User: A glycine sits just ahead of two lysines, where a loop runs into a helix in the Holliday junction branch migration subunit RuvA. How does a nanobody meet this site?

The target sequence is: MIGLISGQVQYLMAPTACVMTTSGIGYDIELPLPSFCQLRLNEQASIWTHFHVREDAQLLYGFIDRKERDVFRQLIKINGVGAKMALAMLSAMSAAELKMHVEQESETALTRIPGIGKKTAQRLLIELKDKLKNIEVDNSNLEFAIQPAPISAEDSIIAEVEGALMSLGYKEKEAQQAIKAAKSNGETFADTQSLLKATLQQFQSFK

The starting nanobody is: QVQLVESGGGLVQPGRSLRLSCAASGYTLGDYWNAWYRQAPGKQRELVASINDDDDTNYADSVKGRFTISRDNGKNTVYLQMNSLKPEDTAVYYCNVNDDFYWGQGTQVTVSS

Computed backbone of the complex, before any changes:
């Protein structure tokens, strides 16, 4: 029903944003971390939404890219994957990366997602091959999104990455160690998303 | 048809313990993500603890060190051991399997003197 919300970003607490529309209604929207990280407090945003209704709640899940919402909708059709798991998957990797790992049958890459064990990863590989083939999510489309955040204070990026990883289910020490390891490689990180990716790769290195 | 049967709730004094059980039929719990949620009056339902298909666990900050989630695959049952209960733990506790698809009926836990 609700497919797109446009308004001013009134509040940000990863992974949730409140977007105030010109009608005077503020919507609480939960987003994958890459989409959340593109939002700026007090700026205008347009967010593609999935309206999720339970007996006890009416929830909005949001995506900067409509194709990412399309992937989300396929994910939640899988037995063992609900909205929370699907957001964790799209926070841990892009839709393009997910499609790539499914095509390559990389179980190990999928098991690194918090909450996903070996049996769920195997089920994902089987079920997603057909579900994702008609969704175009290649990396060339990323050039049309406003991806590069301006260079911000390192402490702010680190704090946001740590908080986001913990919201996905990583333990505090795990998140801190991985962030430290990602920074020790000498690379500079201009935004939260790039540090998040590098940090997640450190979890693979620790194993 | 999938059924989740919750048990073990009740009225207890602060500092005491309860163990909640969720027995499943028509569904193999060990193949999926399992969770306990709670909903206090006037509040939204919140995740308390989870266990995935590899036995990795996660806990809400408010219950870390006091609550333990576990699963017995032989009995197809997931448990929540709740120690050092506080009045703030008063809520209806729900078993959830397959993330948003299957919910138990809920069991009331009341912590009061």
């Amino acid at each position: 029903m609700i497919g797109l919300i446009s308004g001013q970003v009134q509040y940000l607490m990863a992974p949730t944003a409140c977007v105030m529309t010109t009608s005077g209604i503020g919507y609480d929207i939960e987003l994958p971390l890459p989409s959340f990280c593109q939002l700026r407090l007090n700026e205008q945003a347009s967010i593609w939404t999935h309206f999720h209704v339970r007996e006890d709640a009416q929830l909005l899940y949001g995506f900067i890219d409509r194709k990412e919402r399309d992937v989300f909708r396929q994910l939640i059709k899988i037995n063992g994957v609900g909205a929370k798991m699907a957001l964790a998957m799209l926070s841990a990797m892009s839709a393009a990366e997910l499609k790539m790992h499914v095509e390559q049958e990389s179980e190990t890459a999928l098991t690194r997602i918090p909450g996903i064990g070996k049996k769920t990863a195997q089920r994902l590989l089987i079920e997603l091959k057909d579900k994702l083939k008609n969704i175009e999510v290649d990396n060339s489309n990323l050039e049309f999104a406003i991806q590069p955040a301006p260079i911000s204070a390192e402490d702010s990026i680190i704090a946001e990455v740590e908080g986001a990883l913990m919201s996905l289910g990583y333990k505090e020490k795990e998140a801190q160690q991985a962030i430290k390891a990602a920074k020790s490689n000498g690379e500079t990180f201009a935004d939260t998303q790039s540090l998040l990716k590098a940090t997640l790769q450190q979890f693979q290195s620790f194993k | 048809q999938v059924q989740l049967v919750e048990s073990g709730g009740g009225l207890v004094q602060p500092g005491r313990s309860l163990r909640l059980s969720c027995a499943a039929s028509g569904y193999t719990l060990g193949d999926y993500w399992n969770a306990w949620y709670r909903q206090a009056p006037g509040k939204q339902r919140e995740l308390v603890a989870s266990i995935n298909d590899d036995d990795d666990t996660n806990y809400a900050d408010s219950v870390k060190g006091r609550f333990t989630i576990s699963r017995d695959n032989g009995k197809n049952t997931v448990y929540l051991q709740m120690n050092s209960l506080k009045p703030e733990d008063t809520a209806v506790y729900y078993c959830n399997v397959n993330d948003d698809f299957y919910w138990g009926q809920g069991t009331q836990v009341t912590v009061s003197s």

Reply: That glycine is the target's Gly117, which the nanobody's CDR2 faces. CDR1 reaches target Lys119, Arg123 and Asn79, while CDR3 lies along target Gly80 to Met85. Nanobody numbering is sequential along the chain. All structures and binding effects here are computed, and none is measured. Each candidate is compared with the incumbent, the best design so far.

User: What does D53E do in CDR2?

Reply: The binder's Asp53 rests against target Gly117 and Lys119, hydrogen bonding to the backbone from Gly117 through Thr120 and to the Thr120 side chain. Predicted binding is about unchanged, so the incumbent stays. Glutamate loses the backbone bonds to Lys118 and Lys119 but keeps the rest. A carboxylate probably suits the exposed backbone NH groups at the start of this helix.

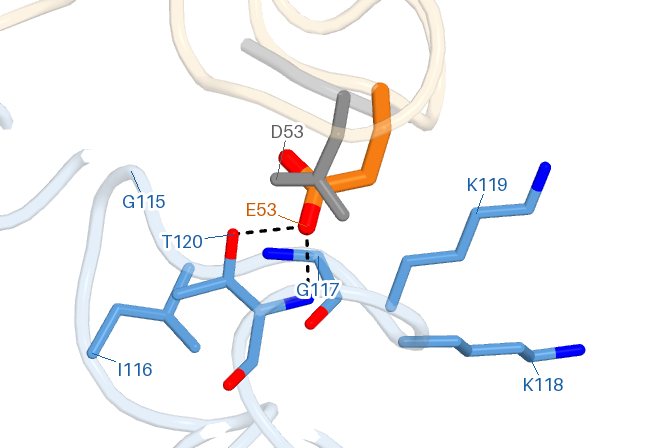
D53E beside target Gly115 to Thr120, with the old side chain gray, the new one orange and the target blue. These views use one predicted model apiece and draw its polar contacts as dashes; a bond that most other predictions lack is treated as absent in the text.

User: And D31W+D53N?

Reply: Along with Asp53, this replaces CDR1's Asp31, which forms a salt bridge with target Lys119 and a backbone hydrogen bond to Arg123. The candidate is far less likely to bind, by the model, and has no reliable placement. Removing acids from a basic patch may be the cause, though the mutations cannot be judged separately.

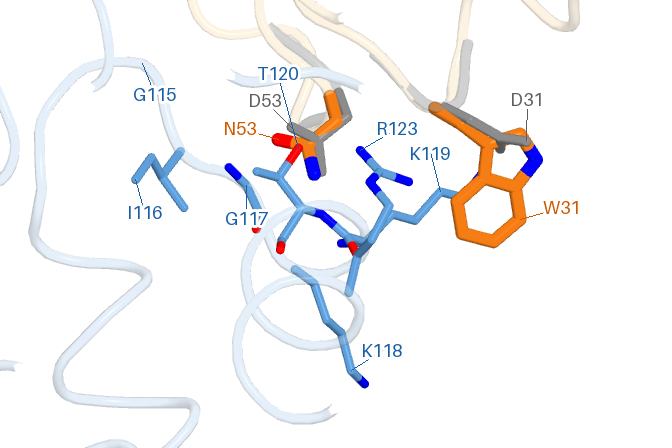
D31W+D53N laid onto the earlier pose, near target Gly115 to Thr120 and Arg123.

User: What about Y27N+W33Q in CDR1?

Reply: Tyr27 only grazes target Asn79 and Gly80, and Trp33 lies against target Met85. The pair is expected to make a stronger binder and becomes the incumbent. Asn27 has no lasting contact, while Gln33 still meets Met85. In CDR3, Asp99 gains contact with Met85 and Phe101 with Val81 and Gly82, although Asn98 loses its bond to the Gly80 backbone. Smaller side chains may let CDR3 settle differently, but neither mutation can take the credit alone.

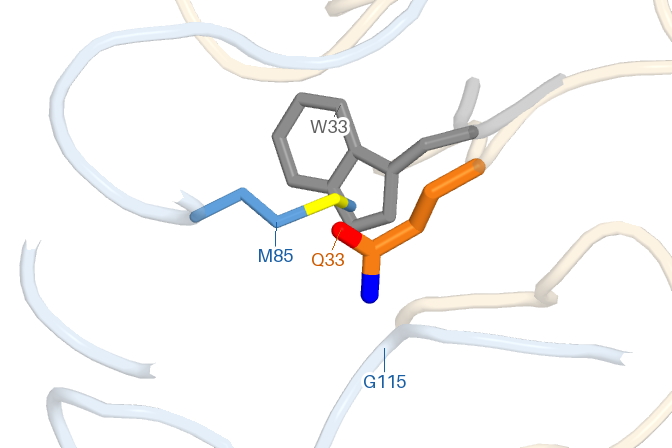
W33Q with target Met85 and Gly115.

User: How does D53E fare on this incumbent?

Reply: Asp53 still has its bonds to target Gly117 through Thr120. This time a much weaker binder is expected, with no dependable pose. Glutamate's extra length may be tolerated only in some surroundings, but the contacts do not explain the difference.

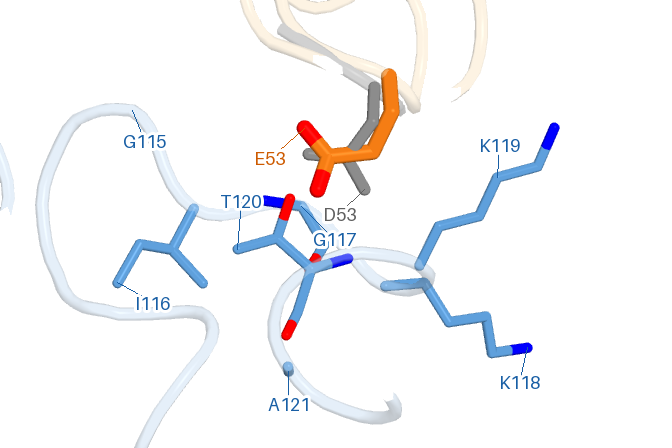
D53E superposed on the earlier pose, beside target Gly115 to Ala121.

User: What happens with D53L+D99T?

Reply: Besides Asp53, this changes CDR3's Asp99, which touches target Gly82, Lys84 and Met85 and hydrogen bonds to their backbone. By the model, binding becomes far less likely, and the nanobody's position is uncertain. Each aspartate holds the start of a helix, so either loss could matter.

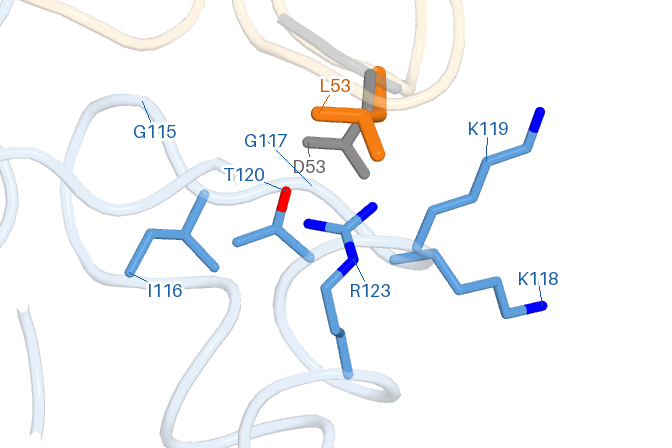
D53L laid onto the earlier pose, near target Gly115 to Thr120 and Arg123.

User: And D100L in CDR3?

Reply: Asp100 lies against target Arg54 and forms a salt bridge with it. The candidate is expected to be a far weaker binder. No trustworthy pose emerges, plausibly because leucine offers neither charge nor hydrogen bonding to this polar area.

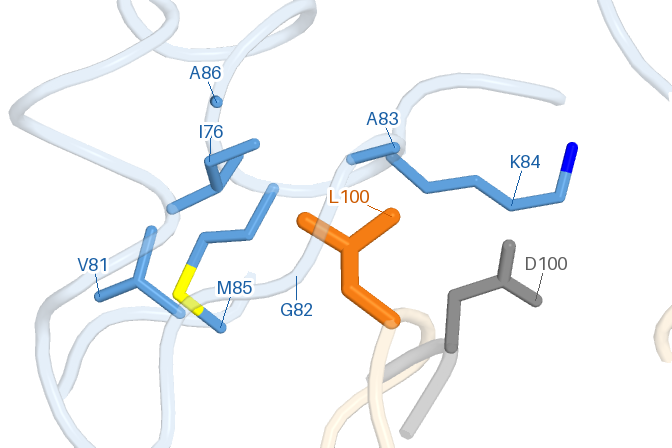
D100L superposed on the earlier pose, with target Ile76 and Val81 to Ala86.

User: What does N52S+D56W do in CDR2?

Reply: The binder's Asn52 sits against target Gly115, and its Asp56 just brushes target Lys171. Together the mutations make binding much less likely, by the model. With no settled pose, it is unclear whether the smaller serine, the bulky tryptophan or both are responsible.

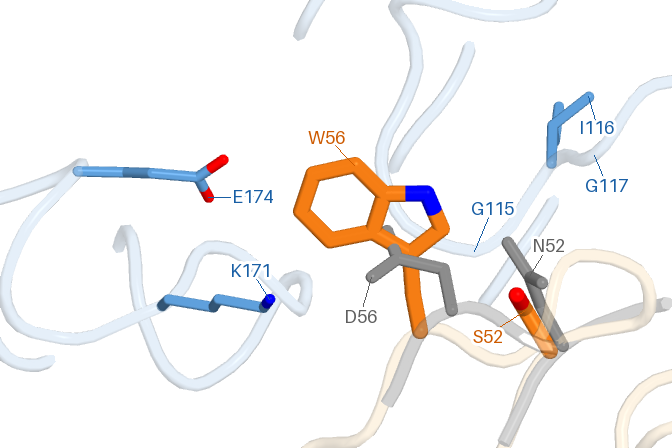
N52S+D56W with target Gly115 to Gly117, Lys171 and Glu174.

User: How about N58Q?

Reply: Asn58, in CDR2, only skims target Gly169, Tyr170 and Lys171. The candidate is about as likely to bind as the incumbent, by the model, and is not kept. Glutamine reaches Gly169 more fully, but this peripheral contact seems to add little.

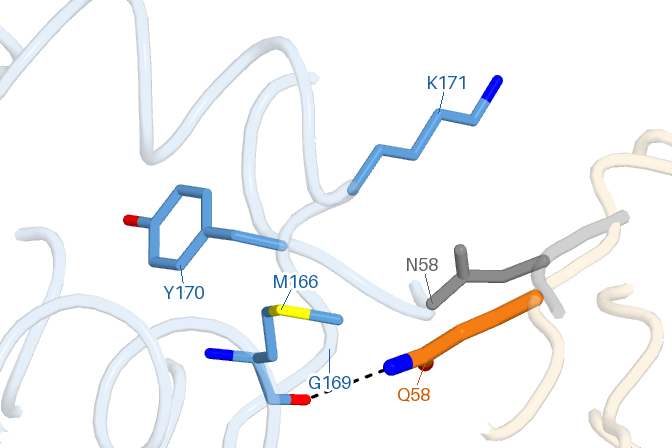
N58Q beside target Met166 and Gly169 to Lys171.

User: What does D53W give?

Reply: It replaces the aspartate bonded to target Gly117 through Thr120 with a large aromatic ring. The expected result is a much weaker binder, without a credible pose. Tryptophan cannot accept those hydrogen bonds and probably crowds the loop.

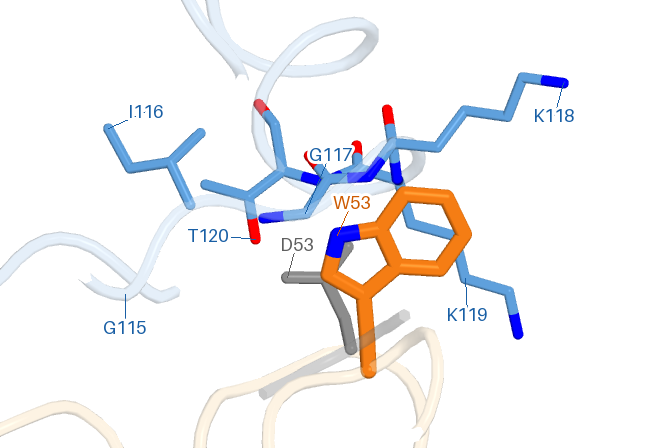
D53W laid onto the earlier pose, against target Gly115 to Thr120.

User: And D53I?

Reply: Isoleucine is closer in size to the aspartate that holds target Gly117 through Thr120. This candidate is far less likely to bind, by the model, and again cannot be placed reliably. That suggests the position needs hydrogen bond acceptors, and compactness alone is insufficient.

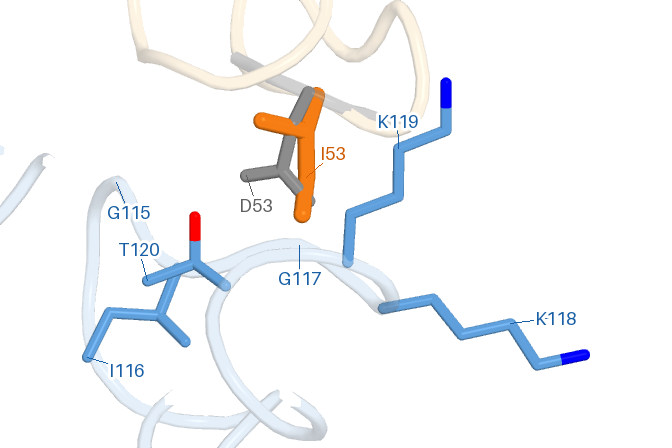
D53I superposed on the earlier pose, against target Gly115 to Thr120.

User: What about D100P?

Reply: Proline takes the place of the aspartate paired with target Arg54. A far weaker binder is expected, and its pose is unresolved. The lost carboxylate is a likely reason, and proline may also restrict the shape of CDR3.

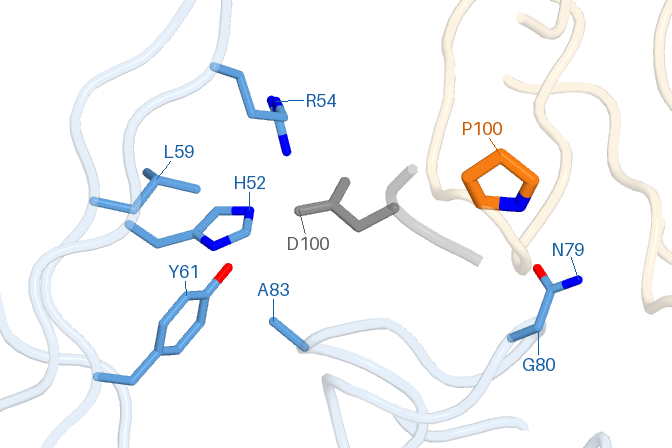
D100P laid onto the earlier pose, with target residues including His52, Arg54, Tyr61 and Ala83.

User: What happens with F101R?

Reply: Phe101, in CDR3, lies against target Val81 and Gly82. With arginine the nanobody is more likely to bind, by the model, and this becomes the incumbent. Arg101 hydrogen bonds to the backbone of target Ile76, Ile78 and Val81, while the binder's Gln33 gains contact with Gly115. Backbone carbonyls where a helix ends suit a positive hydrogen bond donor, which probably explains the gain.

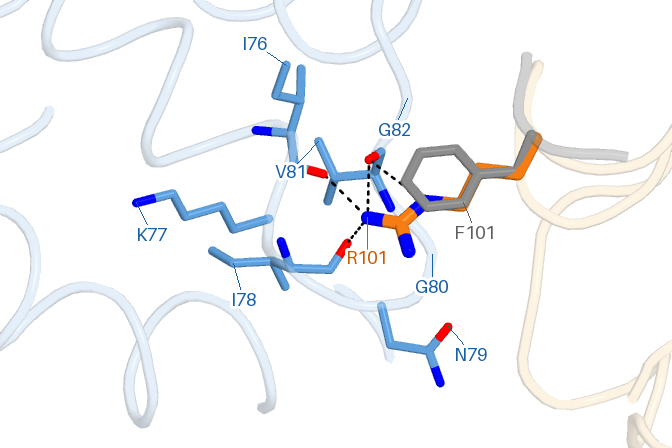
F101R beside target Ile76 to Gly82.

User: What does D53E do with Arg101 present?

Reply: Asp53 again bonds to target Gly117 through Thr120. The candidate is expected to bind about equally well, so aspartate stays. Glu53 still touches Gly117 and Lys119 but bonds only to Thr120. The binder's Gln33 and Asn52 lose Gly115 and its Asp54 stops leaning on Lys118, while framework Arg45 gains contact with target Asp56. The longer acid seems to be accommodated by a shift that brings no net benefit.

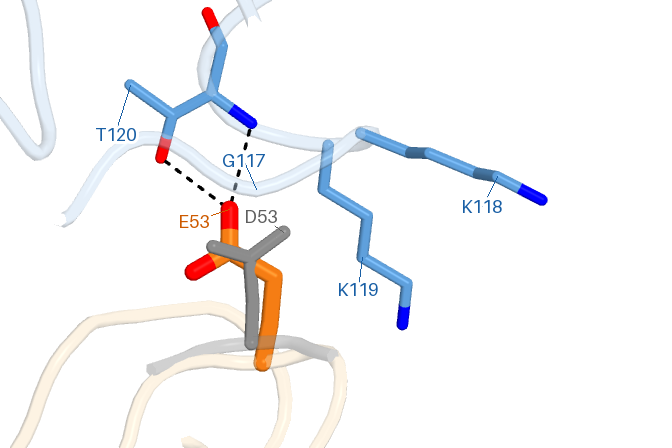
D53E near target Gly117 to Thr120, with the old binder laid onto the new pose.

User: And Y32S in CDR1?

Reply: Tyr32 hydrogen bonds to target Asn79 and touches Asn79, Gly80 and Arg123. Serine is expected to give a stronger binder, and the candidate takes over as incumbent. Ser32 itself only grazes target Gly80 and Thr120. Elsewhere, framework Tyr37 gains a hydrogen bond to target Lys84, Asp100 bonds to the Lys84 backbone, and Asp99 meets Val81. Removing the ring may let the rest of the nanobody seat better.

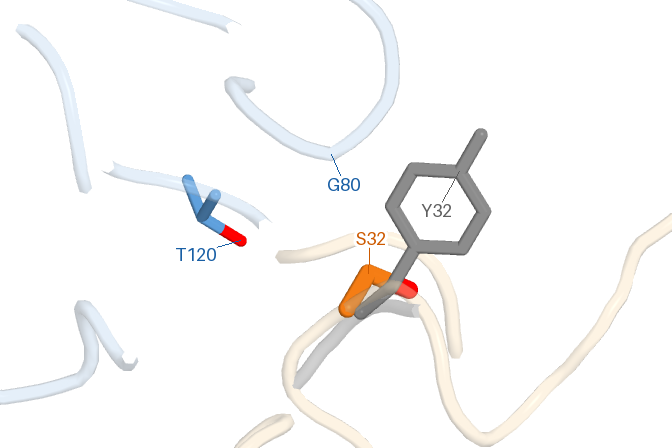
Y32S near target Gly80 and Thr120, with the old binder laid onto the new pose.

User: How does N52Y fare?

Reply: Asn52 rests on target Gly115. By the model, the tyrosine version is far less likely to bind. Tyr52 keeps that contact and the binder's Gly30 gains a backbone bond to Lys119, but Gln33 loses Gly115, and both Asp53 and Asp54 lose their bonds to the target's Lys118 backbone. The ring probably displaces these neighboring acids.

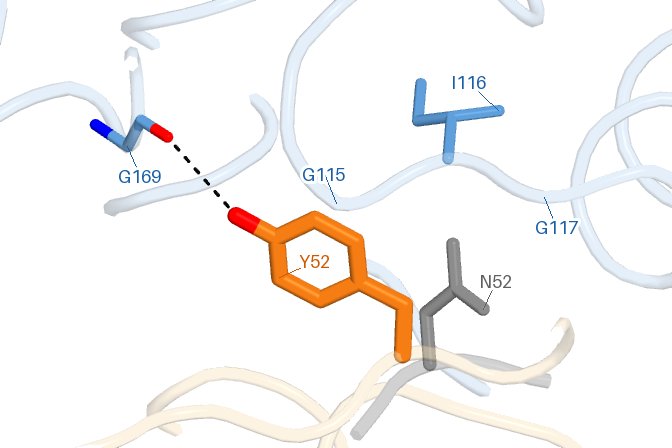
N52Y with target Gly115 to Gly117 and Gly169.

User: What about D100Q?

Reply: In this incumbent, Asp100 touches target Gly82 and Lys84 and bonds to the backbone of Ala83 and Lys84. The candidate is expected to be a weaker binder. Gln100 hydrogen bonds to target Arg54 and still touches Lys84, but the backbone bonds disappear, as do the Tyr37 bond to Lys84 and the Asp99 contact with Val81. A neutral amide seems only a partial substitute for the short acid.

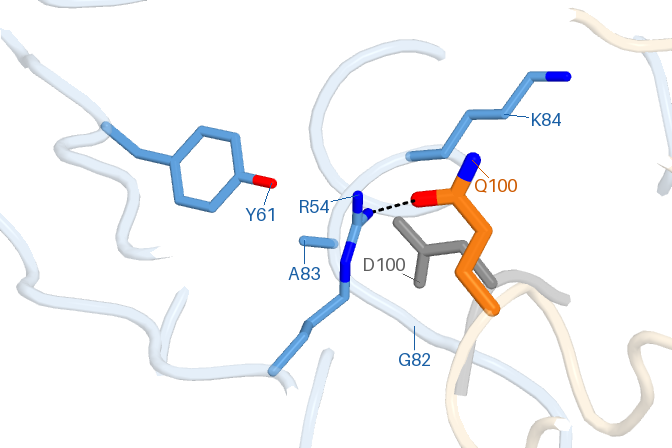
D100Q among target Arg54, Tyr61 and Gly82 to Lys84.

User: And N52H?

Reply: Histidine replaces the asparagine lying against target Gly115. Binding is less likely, by the model, so the incumbent stands. His52 adds a bond to the Gly115 backbone and the binder's Gly30 bonds to Lys119. However, Asp53 and Asp54 again lose the Lys118 backbone, and Asp54 loses Gly117. As with tyrosine, a ring here appears to cost more next door than it gains.

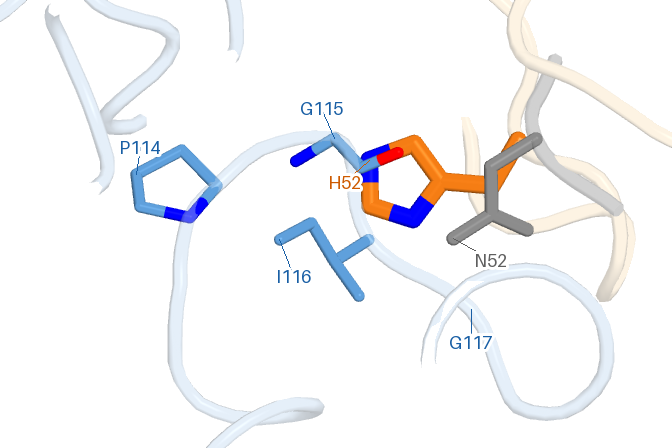
N52H beside target Pro114 to Gly117.

User: Which design comes out best?

Reply: The one carrying Y27N+Y32S+W33Q+F101R. It is expected to be a much stronger binder than the starting nanobody, and its interface is predicted with confidence.

Its sequence is: QVQLVESGGGLVQPGRSLRLSCAASGNTLGDSQNAWYRQAPGKQRELVASINDDDDTNYADSVKGRFTISRDNGKNTVYLQMNSLKPEDTAVYYCNVNDDRYWGQGTQVTVSS

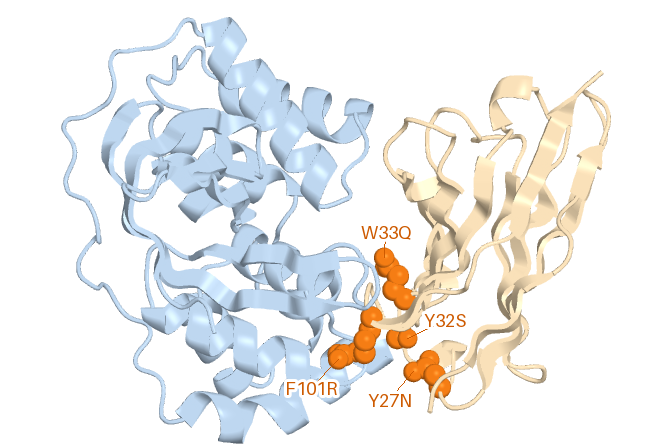
The final complex, with the target pale blue, the binder pale orange and the side chains that differ from the start as orange spheres.

User: What does this target want from a binder?

Reply: The predictions favor short acids facing exposed backbone at the starts of two helices. The binder's Asp53, supported by Asp54, holds target Gly117 through Thr120, while Asp99 and Asp100 hold target Gly82 through Met85. The evidence is firmest for positions 53 and 100, since Asp99 changes only in a pair and Asp54 is untested. The same caution applies to the salt bridges from binder Asp31 to target Lys119 and from binder Arg45 to target Asp56.

They also favor arginine at binder position 101, donating hydrogen bonds to the backbone of target Ile76, Ile78 and Val81. In CDR1 they prefer a small serine at 32 and, as a pair, asparagine at 27 with glutamine at 33.

They argue against hydrophobic residues at 53, against leucine, proline or glutamine at 100, and against rings at 52, where asparagine fares best. Glutamate at 53 is neutral at best. A new contact appears worthwhile only if the acids keep their hold on the target's backbone.